# Mutational analysis of a nanobody against a plasmid stabilization system protein

The target is a plasmid stabilization system protein from Pseudomonadota.

Target sequence: MPQVKISPRARTDLIRLYTFLAEKDERVAIKAIDTIEAAFIPLTHLPMIGRVVEESLRELAIDFGRSGYFALYDFDQDIDTVVILAIRHQRENDYK

Starting nanobody, numbered sequentially along the chain: QVQLAESGGGLVQAGGSLRLSCAASGRTFEIFIMGWFRQAPGKERDFVAGIPWDDGTAYYADSVKGRFTITRDNYKNTLYLQMDSLKPEDTAVYYCKGFVIDEDTGALASVWGQGTLVTVSS

Co-folded model of the target and the binder:
């Protein structure tokens, strides 16, 4: 089964997203991180469910309340590995 | 795999204090967020306090602000909750929760401790 790894950039994104919500409502912040974690579980057996962005890059949409998040990831079929490269709120500018 | 173990619960009179500990152990992991939750009988588990492991800015539920203090010891991988001015409504099982990265696999995981009971008598 594919492994799902979190890149250093995605770790930083998780803290940023948590901190933004926690300043407003700590319960929502924890729930958001739980939701994002749960959204990665399907990638352990269906790594191609995210929409193709370009080449090997895919984007997973993650619903949360009235909006949600996007996770940019790469799936390397040769080593059966998904790497989460970046995470953003759907209303943020691009990852780049 | 990471395990969390809470300790420090017990029986205390209203107005008293307790200090809870949550020790994180396991092979190679990085903590990035930890927090305390509590569950009173017949109620859902509720947020108490949380802290990102990098900058240390603490967040508290309104019901405990000014009475509870969350801190961490990065050397011991241990989270603390200092509970002062305890009230009977603080009676609950207190749980530690952590978000970690397994350094061997790179996987994101969340982990709950087993809980420690705090009873505040009037």
């Amino acid at each position: 089964m594919p492994q799902v790894k979190i890149s250093p950039r995605a770790r930083t994104d998780l803290i940023r997203l948590y901190t933004f919500l926690a300043e407003k409502d700590e319960r929502v912040a924890i729930k958001a991180i739980d939701t994002i974690e749960a959204a990665f579980i399907p990638l352990t057996h269906l790594p191609m469910i995210g929409r193709v962005v370009e080449e090997s890059l895919r984007e997973l949409a993650i619903d949360f309340g009235r909006s949600g998040y996007f996770a940019l990831y790469d799936f390397d079929q040769d080593i059966d590995t998904v790497v989460i490269l970046a995470i953003r709120h759907q209303r943020e500018n691009d990852y780049k | 795999q990471v395990q969390l173990a809470e300790s420090g619960g017990g029986l205390v009179q209203a107005g008293g204090s307790l200090r809870l500990s949550c020790a994180a152990s396991g092979r190679t992991f990085e903590i990035f967020i930890m927090g305390w939750f509590r569950q009173a009988p017949g109620k859902e588990r509720d947020f108490v306090a949380g802290i990102p492991w990098d900058d240390g800015t603490a967040y508290y539920a309104d019901s405990v602000k000014g009475r509870f203090t969350i801190t961490r010891d990065n050397y011991k991988n241990t989270l603390y909750l200092q509970m002062d001015s305890l009230k009977p409504e603080d009676t609950a099982v207190y749980y530690c929760k952590g978000f970690v990265i397994d350094e061997d696999t790179g996987a994101l995981a969340s982990v709950w401790g087993q809980g420690t009971l705090v009873t505040v008598s009037s």

All structures and binding outcomes here are computational predictions, not measurements.

## Trial 1

The binder's Tyr59 is mutated to Pro, Thr105 to Ser and Ser110 to Leu. Tyr59, in CDR2, rests against the target's Tyr18, Ala22, Glu23 and Glu26. In CDR3, Thr105 grazes target Gln3 and Lys5, while Ser110 hydrogen-bonds to target Glu37. The combination is predicted to be very harmful to binding, and the starting sequence remains the working design. No reliable complex emerges. Losing either the aromatic ring or the serine hydroxyl could be responsible.

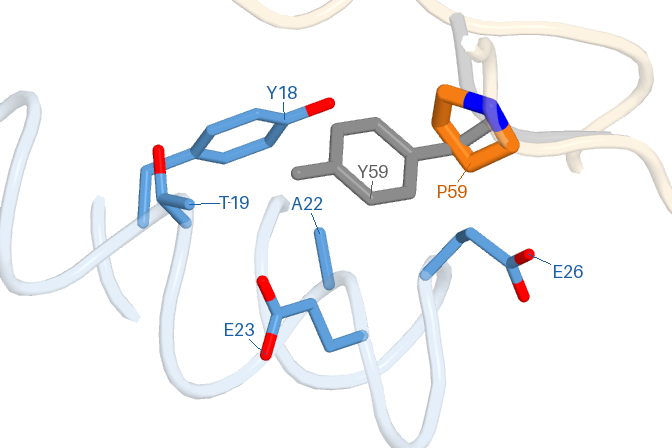
Tyr59 to Pro, superposed on the earlier pose near target Tyr18, Ala22, Glu23 and Glu26, with the old side chain gray, the new one orange and target residues blue. Here and below, any dashes link polar atoms that lie close in one sampled model; a bond that most other predictions lack is treated as absent in the text.

## Trial 2

The mutations are Glu30 to Gly, Tyr59 to Phe and Phe99 to Tyr. Glu30, in CDR1, forms a salt bridge with target Arg11, and Phe99, in CDR3, lies against target Ile30, Ile33 and Asp34. This binder is predicted to underperform the working design badly and is discarded. Its placement is uncertain. Glycine cannot keep the salt bridge, but no single mutation can be blamed.

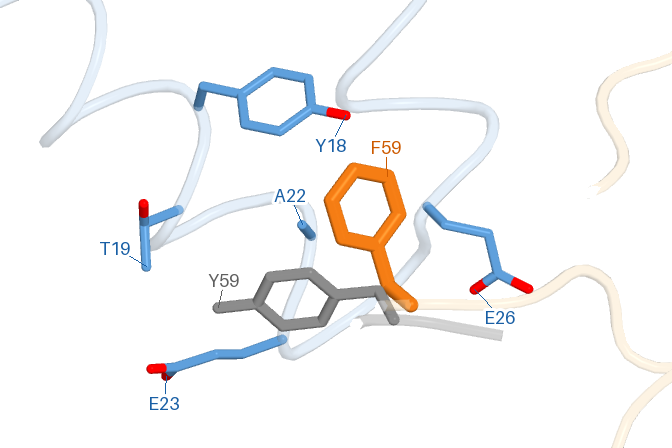
Tyr59 to Phe beside target Tyr18, Ala22, Glu23 and Glu26.

## Trial 3

Mutating Glu30 to Asp shortens the partner of target Arg11 while keeping its charge. Predicted binding is stronger than the working design's, and Asp30 is carried forward. It retains the salt bridge and also packs against Arg11, which gains contact with binder Phe32 and a salt bridge to binder Asp54. The shorter acid may seat the arginine closer to the surrounding loops.

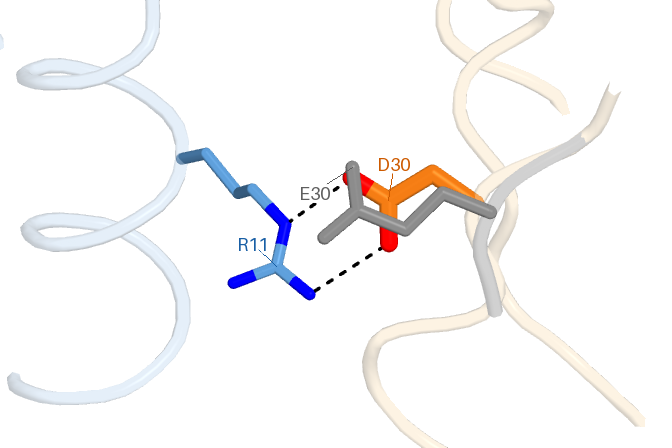
Glu30 to Asp beside target Arg11.

## Trial 4

In CDR3, Lys97, which forms a salt bridge with target Asp34, is mutated to Ser. Modelled binding is likely much worse, so lysine stays. The variant has no dependable pose. Serine lacks both reach and charge, suggesting that this ion pair anchors the interface.

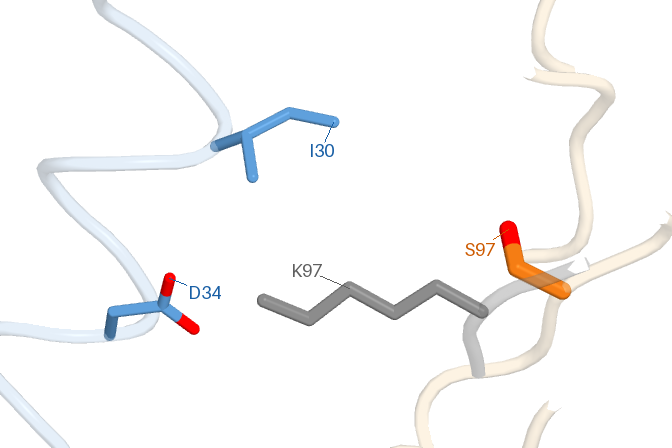
Lys97 to Ser near target Ile30 and Asp34.

## Trial 5

This trial combines Phe32 to Asp, Ile101 to Met and Ser110 to His. Phe32, in CDR1, contacts target Arg11, Leu14 and Ile15; Ile101, in CDR3, contacts target Ile6 and Arg11; Ser110 bonds to target Glu37. According to the model, the set sharply decreases binding, and it is dropped. No convincing arrangement is found. A charge against nonpolar residues and a bulky ring at position 110 are both plausible causes.

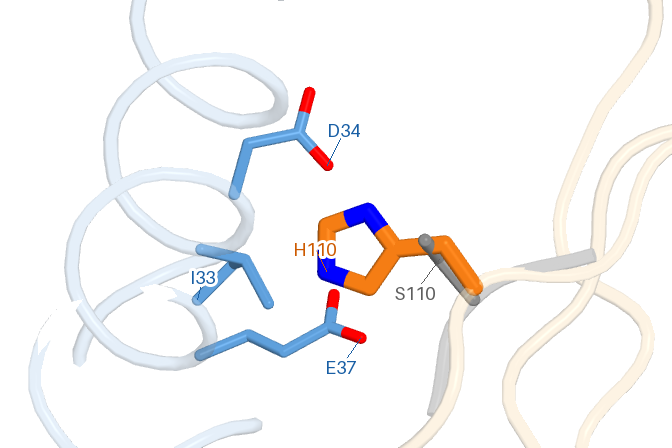
Ser110 to His, superposed on the earlier pose near target Ile33, Asp34 and Glu37.

## Trial 6

Ser110, hydrogen-bonded to target Glu37 through both backbone and side chain, is mutated to Asp. The predicted effect on binding is severely harmful, and serine is retained. The complex cannot be modelled reliably. A carboxylate here would probably be repelled by target Glu37 and Asp34.

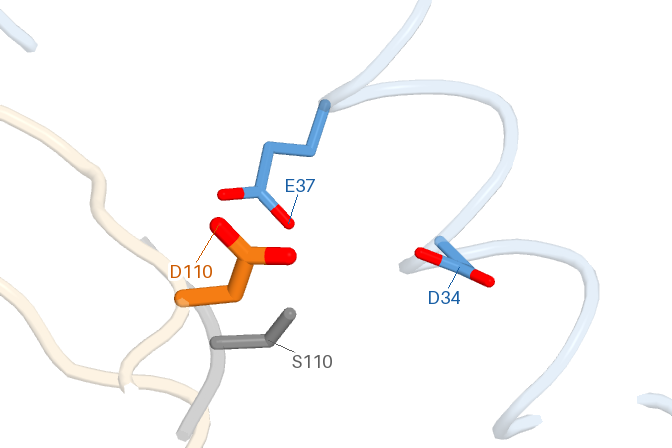
Ser110 to Asp near target Asp34 and Glu37.

## Trial 7

Ser110 to Asn offers target Glu37 a neutral amide in place of the hydroxyl. The variant is expected to fall far short of the working design and is rejected. Both hydrogen bonds persist, so the contacts do not explain the loss. Since a neutral replacement also fares poorly, the site may require serine's small size.

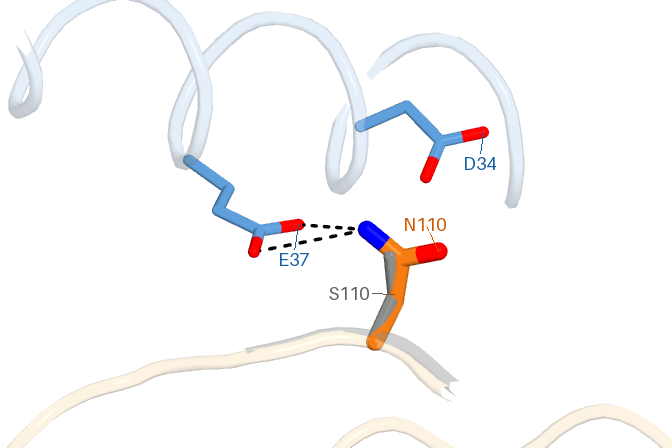
Ser110 to Asn near target Asp34 and Glu37.

## Trial 8

Ile101, lying against target Ile6 and Arg11, is mutated to Leu. Compared with the working design, predicted binding is much weaker, and the mutation is not kept. No trustworthy pose results. The two residues are isomers, so shape may matter, particularly isoleucine's branch at the β-carbon.

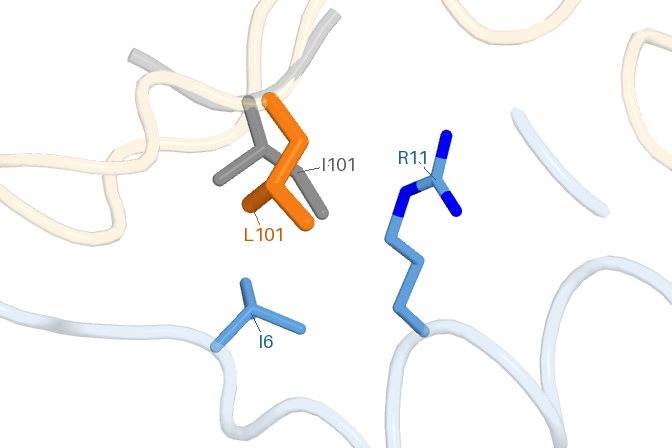
Ile101 to Leu beside target Ile6 and Arg11.

## Trial 9

Mutating Phe32 to Lys replaces the ring that meets target Arg11, Leu14 and Ile15. Computed binding is likely far worse, and the working design stands. The binder's position is unresolved. Lysine would bring positive charge beside an arginine and a nonpolar patch; together with the Asp32 variant, this suggests that charge is poorly tolerated here.

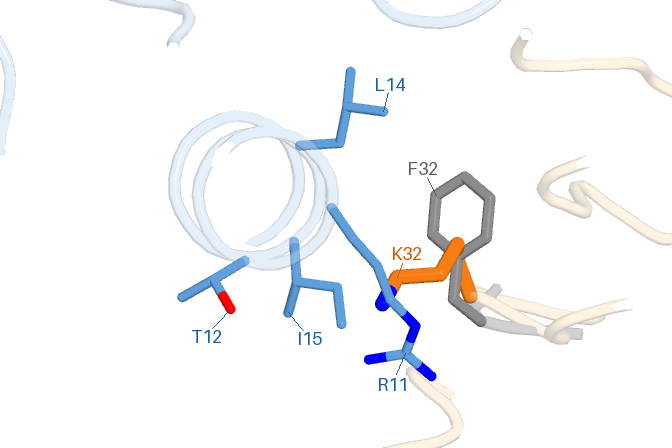
Phe32 to Lys, superposed on the earlier pose near target Arg11, Leu14 and Ile15.

## Trial 10

The mutations are Gly50 to Tyr, Asp55 to Pro and Leu108 to Val. In CDR2, Gly50 only brushes target Tyr18 and Glu26, and Asp55 makes no lasting contact. Leu108, in CDR3, sits against target Ile6, Glu37 and Phe40. The model indicates greatly decreased binding, and all three are discarded. Without a credible complex, crowding at 50, loop distortion at 55 and lost packing at 108 all remain possible.

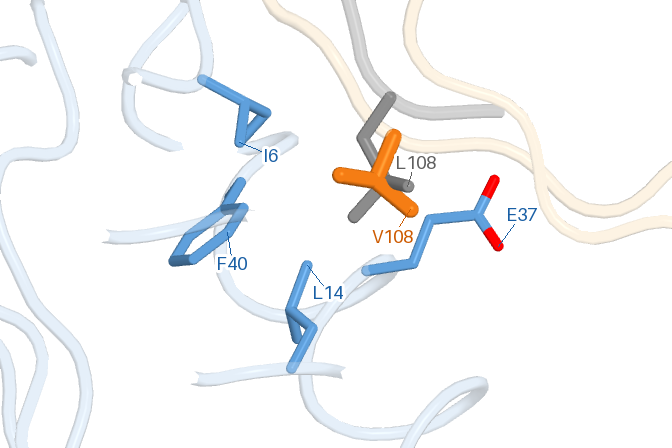
Leu108 to Val, superposed on the earlier pose near target Ile6, Leu14, Glu37 and Phe40.

## Trial 11

Gly106, in CDR3, whose backbone hydrogen-bonds to that of target strand residue Ile6, is mutated to Asp. The change is predicted to be inconsequential for binding and is not adopted. The backbone bond survives, Asp106 packs against target Lys5, and binder Thr105 gains a backbone hydrogen bond to Lys5. Binder Phe32 loses contact with target Arg11, perhaps offsetting these gains.

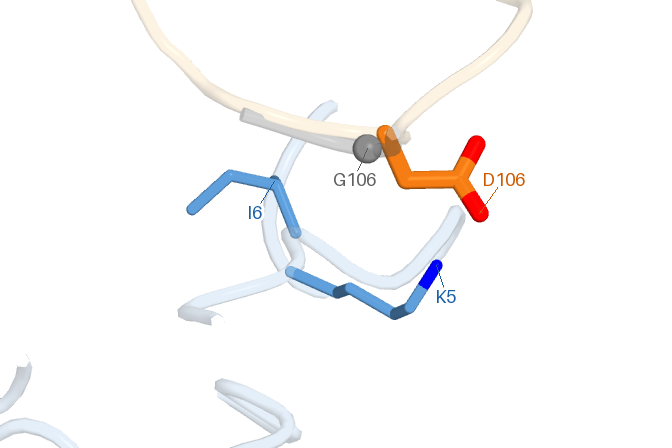
Gly106 to Asp beside target Lys5 and Ile6.

## Trial 12

This trial makes Gly50 to Leu, Tyr59 to Met and Gly106 to Leu. Gly50 skims target Tyr18 and Glu26, Tyr59 covers the helix from Tyr18 to Glu26, and Gly106 pairs with target Ile6. The binder is predicted to trail the working design by a wide margin and is set aside. Leu50 reaches target Tyr18 and Ile30, while Leu106 keeps the backbone bond and meets target Lys5. However, Met59 misses Tyr18, and binder Phe32 and Asp54 lose target Arg11 and Ile15, respectively. Added bulk at 50 may displace the helix, although no mutation is isolated.

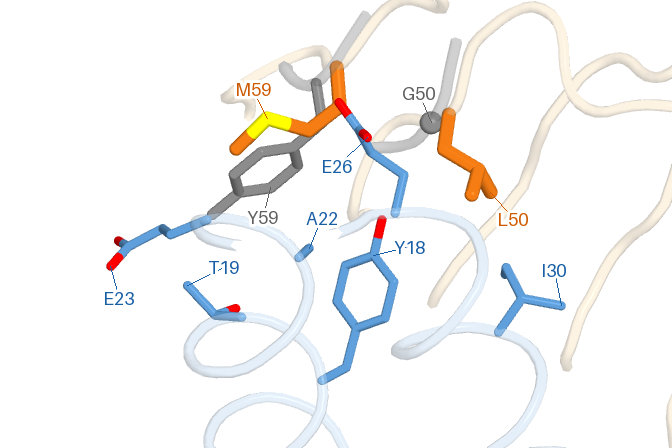
Tyr59 to Met and Gly50 to Leu near target Tyr18, Ala22, Glu23, Glu26 and Ile30.

## Trial 13

Thr105, in marginal contact with target Lys5, is mutated to Asp. Predicted binding is about equivalent to the working design's, so threonine stays. Asp105 only grazes target Gln3, Val4 and Lys5, and is probably too peripheral to matter.

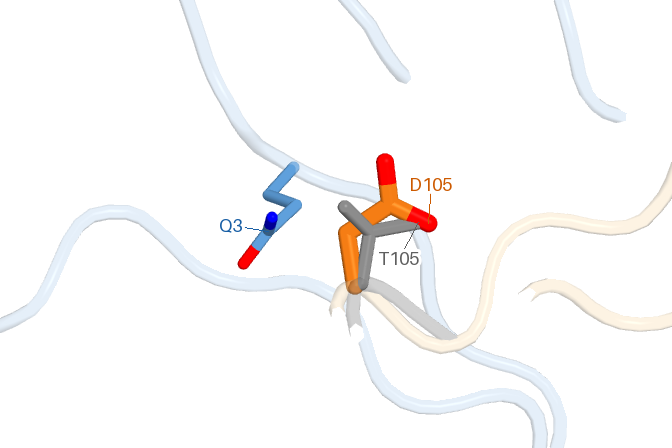
Thr105 to Asp near target Gln3.

## Trial 14

Phe99 to Tyr, now tested alone, adds a hydroxyl to the ring facing target Ile30, Ile33 and Asp34. Modelled binding is likely better, and Tyr99 joins the working design. It gives up Ile30 but still packs against Ile33 and Asp34, and now hydrogen-bonds to Asp34. Tyrosine appears to suit this boundary between nonpolar and acidic surface. The loss in Trial 2 therefore probably arose from the accompanying mutations.

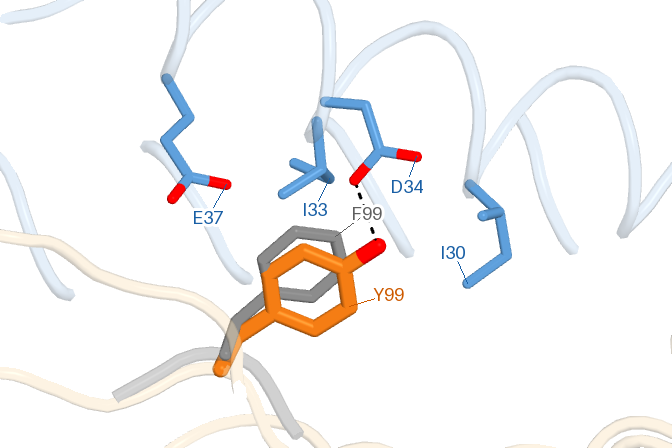
Phe99 to Tyr beside target Ile30, Ile33, Asp34 and Glu37.

## Trial 15

The mutations are Phe32 to Leu, Thr57 to Lys and Ile101 to Val. Phe32 touches target Arg11, Leu14 and Ile15, and Ile101 touches target Ile6 and Arg11. Thr57, in CDR2, has no consistent partner. According to the model, the set increases binding, and all three are carried forward.

Lys57 forms a salt bridge with target Glu23, to which binder Tyr59 now hydrogen-bonds. Leu32 and Val101 pack only against target Arg11. That arginine gains a salt bridge to binder Glu103, while losing its bridge to Asp54 and its packing against Asp30. The new polar contacts may outweigh the reduced packing, and valine preserves β-branching, but individual contributions cannot be separated.

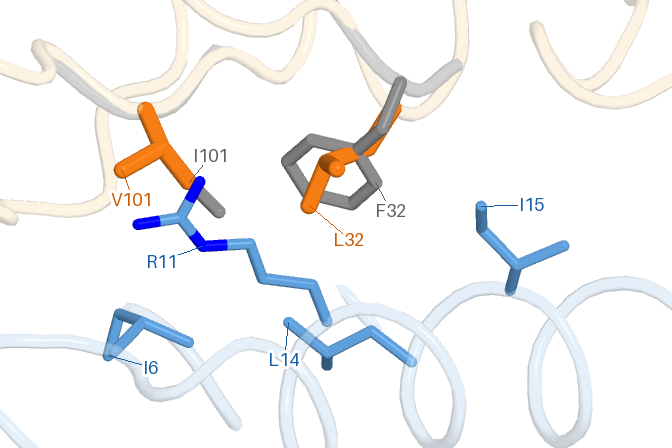
Phe32 to Leu and Ile101 to Val near target Ile6, Arg11, Leu14 and Ile15.

## Trial 16

This trial combines Asp55 to Ser, Gly106 to Asp and Leu108 to Phe. Asp55 has no stable contact, Gly106 bonds to target Ile6, and Leu108 lies among target Ile6, Leu14, Glu37 and Phe40. The set is predicted to be inconsequential for binding and is not retained. Ser55 remains unengaged. Asp106 adds packing against target Lys5 and a salt bridge to Arg11, Phe108 extends to target Ile33, and binder Val101 reaches target Ile6. These extra contacts do not account for the unchanged outcome.

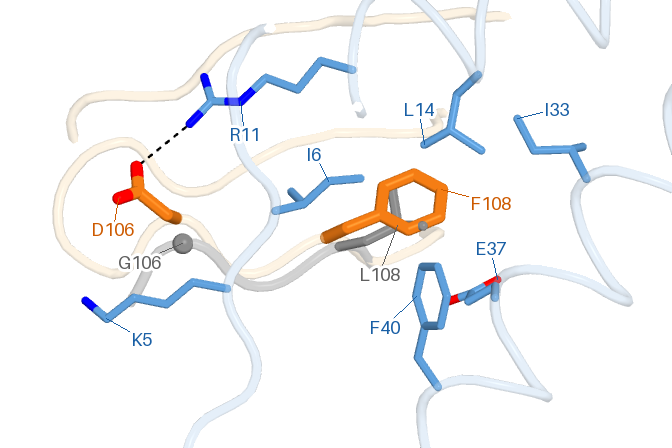
Leu108 to Phe and Gly106 to Asp among target Lys5, Ile6, Arg11, Leu14, Ile33, Glu37 and Phe40.

## Trial 17

The mutations are Ile33 to Tyr, Gly106 to Glu and Ser110 to Asn. The binder's Ile33, in CDR1, contacts target Tyr18, while Gly106 and Ser110 bond to target Ile6 and Glu37, respectively. The variant is expected to underperform the working design greatly and is discarded. Tyr33 adds target Ile30, Glu106 forms a salt bridge with target Lys5, and binder Pro52 meets target Ile15. However, Asn110 abandons Glu37 for Asp34, and binder Tyr99 and Leu108 lose packing against target Asp34 and Leu14, respectively. Given Trial 7, Asn110 is the likeliest cause.

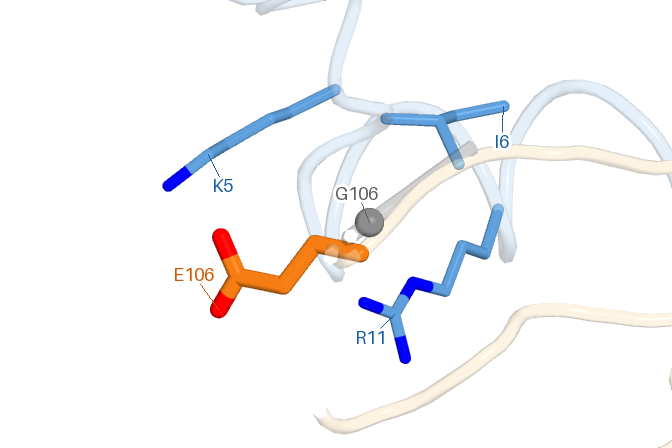
Gly106 to Glu near target Lys5, Ile6 and Arg11.

## Trial 18

Gly106, still paired with the backbone of target Ile6, is mutated to Asp alone in the current working design. Predicted binding is roughly equivalent, and glycine stays. Asp106 keeps the backbone bond, touches target Lys5 and forms a salt bridge with Arg11. That bridge may add little because binder Asp30 and Glu103 already engage the arginine.

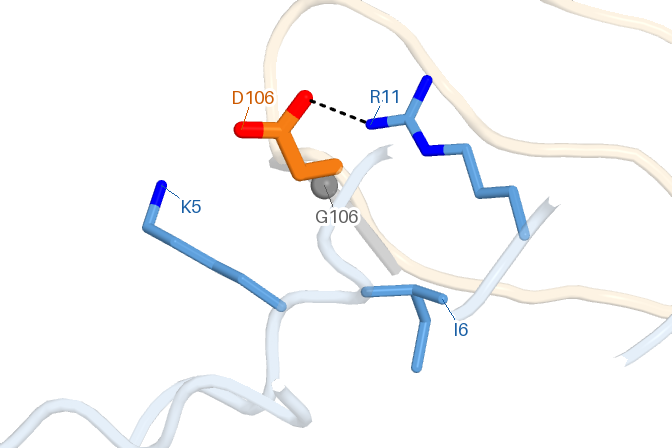
Gly106 to Asp near target Lys5, Ile6 and Arg11.

## The final design and what the predictions favor

The best design comes from Trial 15 and carries Glu30 to Asp, Phe32 to Leu, Thr57 to Lys, Phe99 to Tyr and Ile101 to Val. It is predicted to bind far better than the starting nanobody, through a confidently modelled interface.

Final sequence: QVQLAESGGGLVQAGGSLRLSCAASGRTFDILIMGWFRQAPGKERDFVAGIPWDDGKAYYADSVKGRFTITRDNYKNTLYLQMDSLKPEDTAVYYCKGYVVDEDTGALASVWGQGTLVTVSS

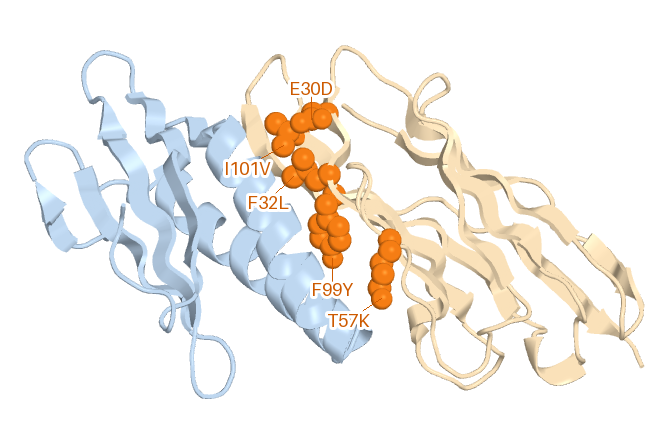
The final complex, with the target pale blue, the binder pale orange and side chains that differ from the start shown as orange spheres.

The predictions favor complementary partners for the target's charged helical residues. Target Arg11 takes the binder's short Asp30 and Glu103, flanked by nonpolar Leu32 and β-branched Val101. Target Asp34 takes Lys97 and the Tyr99 hydroxyl, Glu37 takes the small Ser110, and Glu23 takes Lys57 and Tyr59.

Binder Leu108 supplies hydrophobic packing near target Ile6, Leu14 and Phe40, and the backbone at 106 pairs with Ile6. Binder Ile33 and Tyr59 cover target Tyr18. Framework residues Phe37, Asp46 and Phe47 meet target Ile30, Arg27 and Glu26, respectively, but are untested.

The predictions disfavor losing the lysine at 97, enlarging Ser110, placing charge at 32 and using leucine at 101. Replacing Tyr59 or filling Gly50 is also suspect, although the evidence comes only from combined mutations. Acids at 105 or 106 bring no computed gain, even where they add contacts.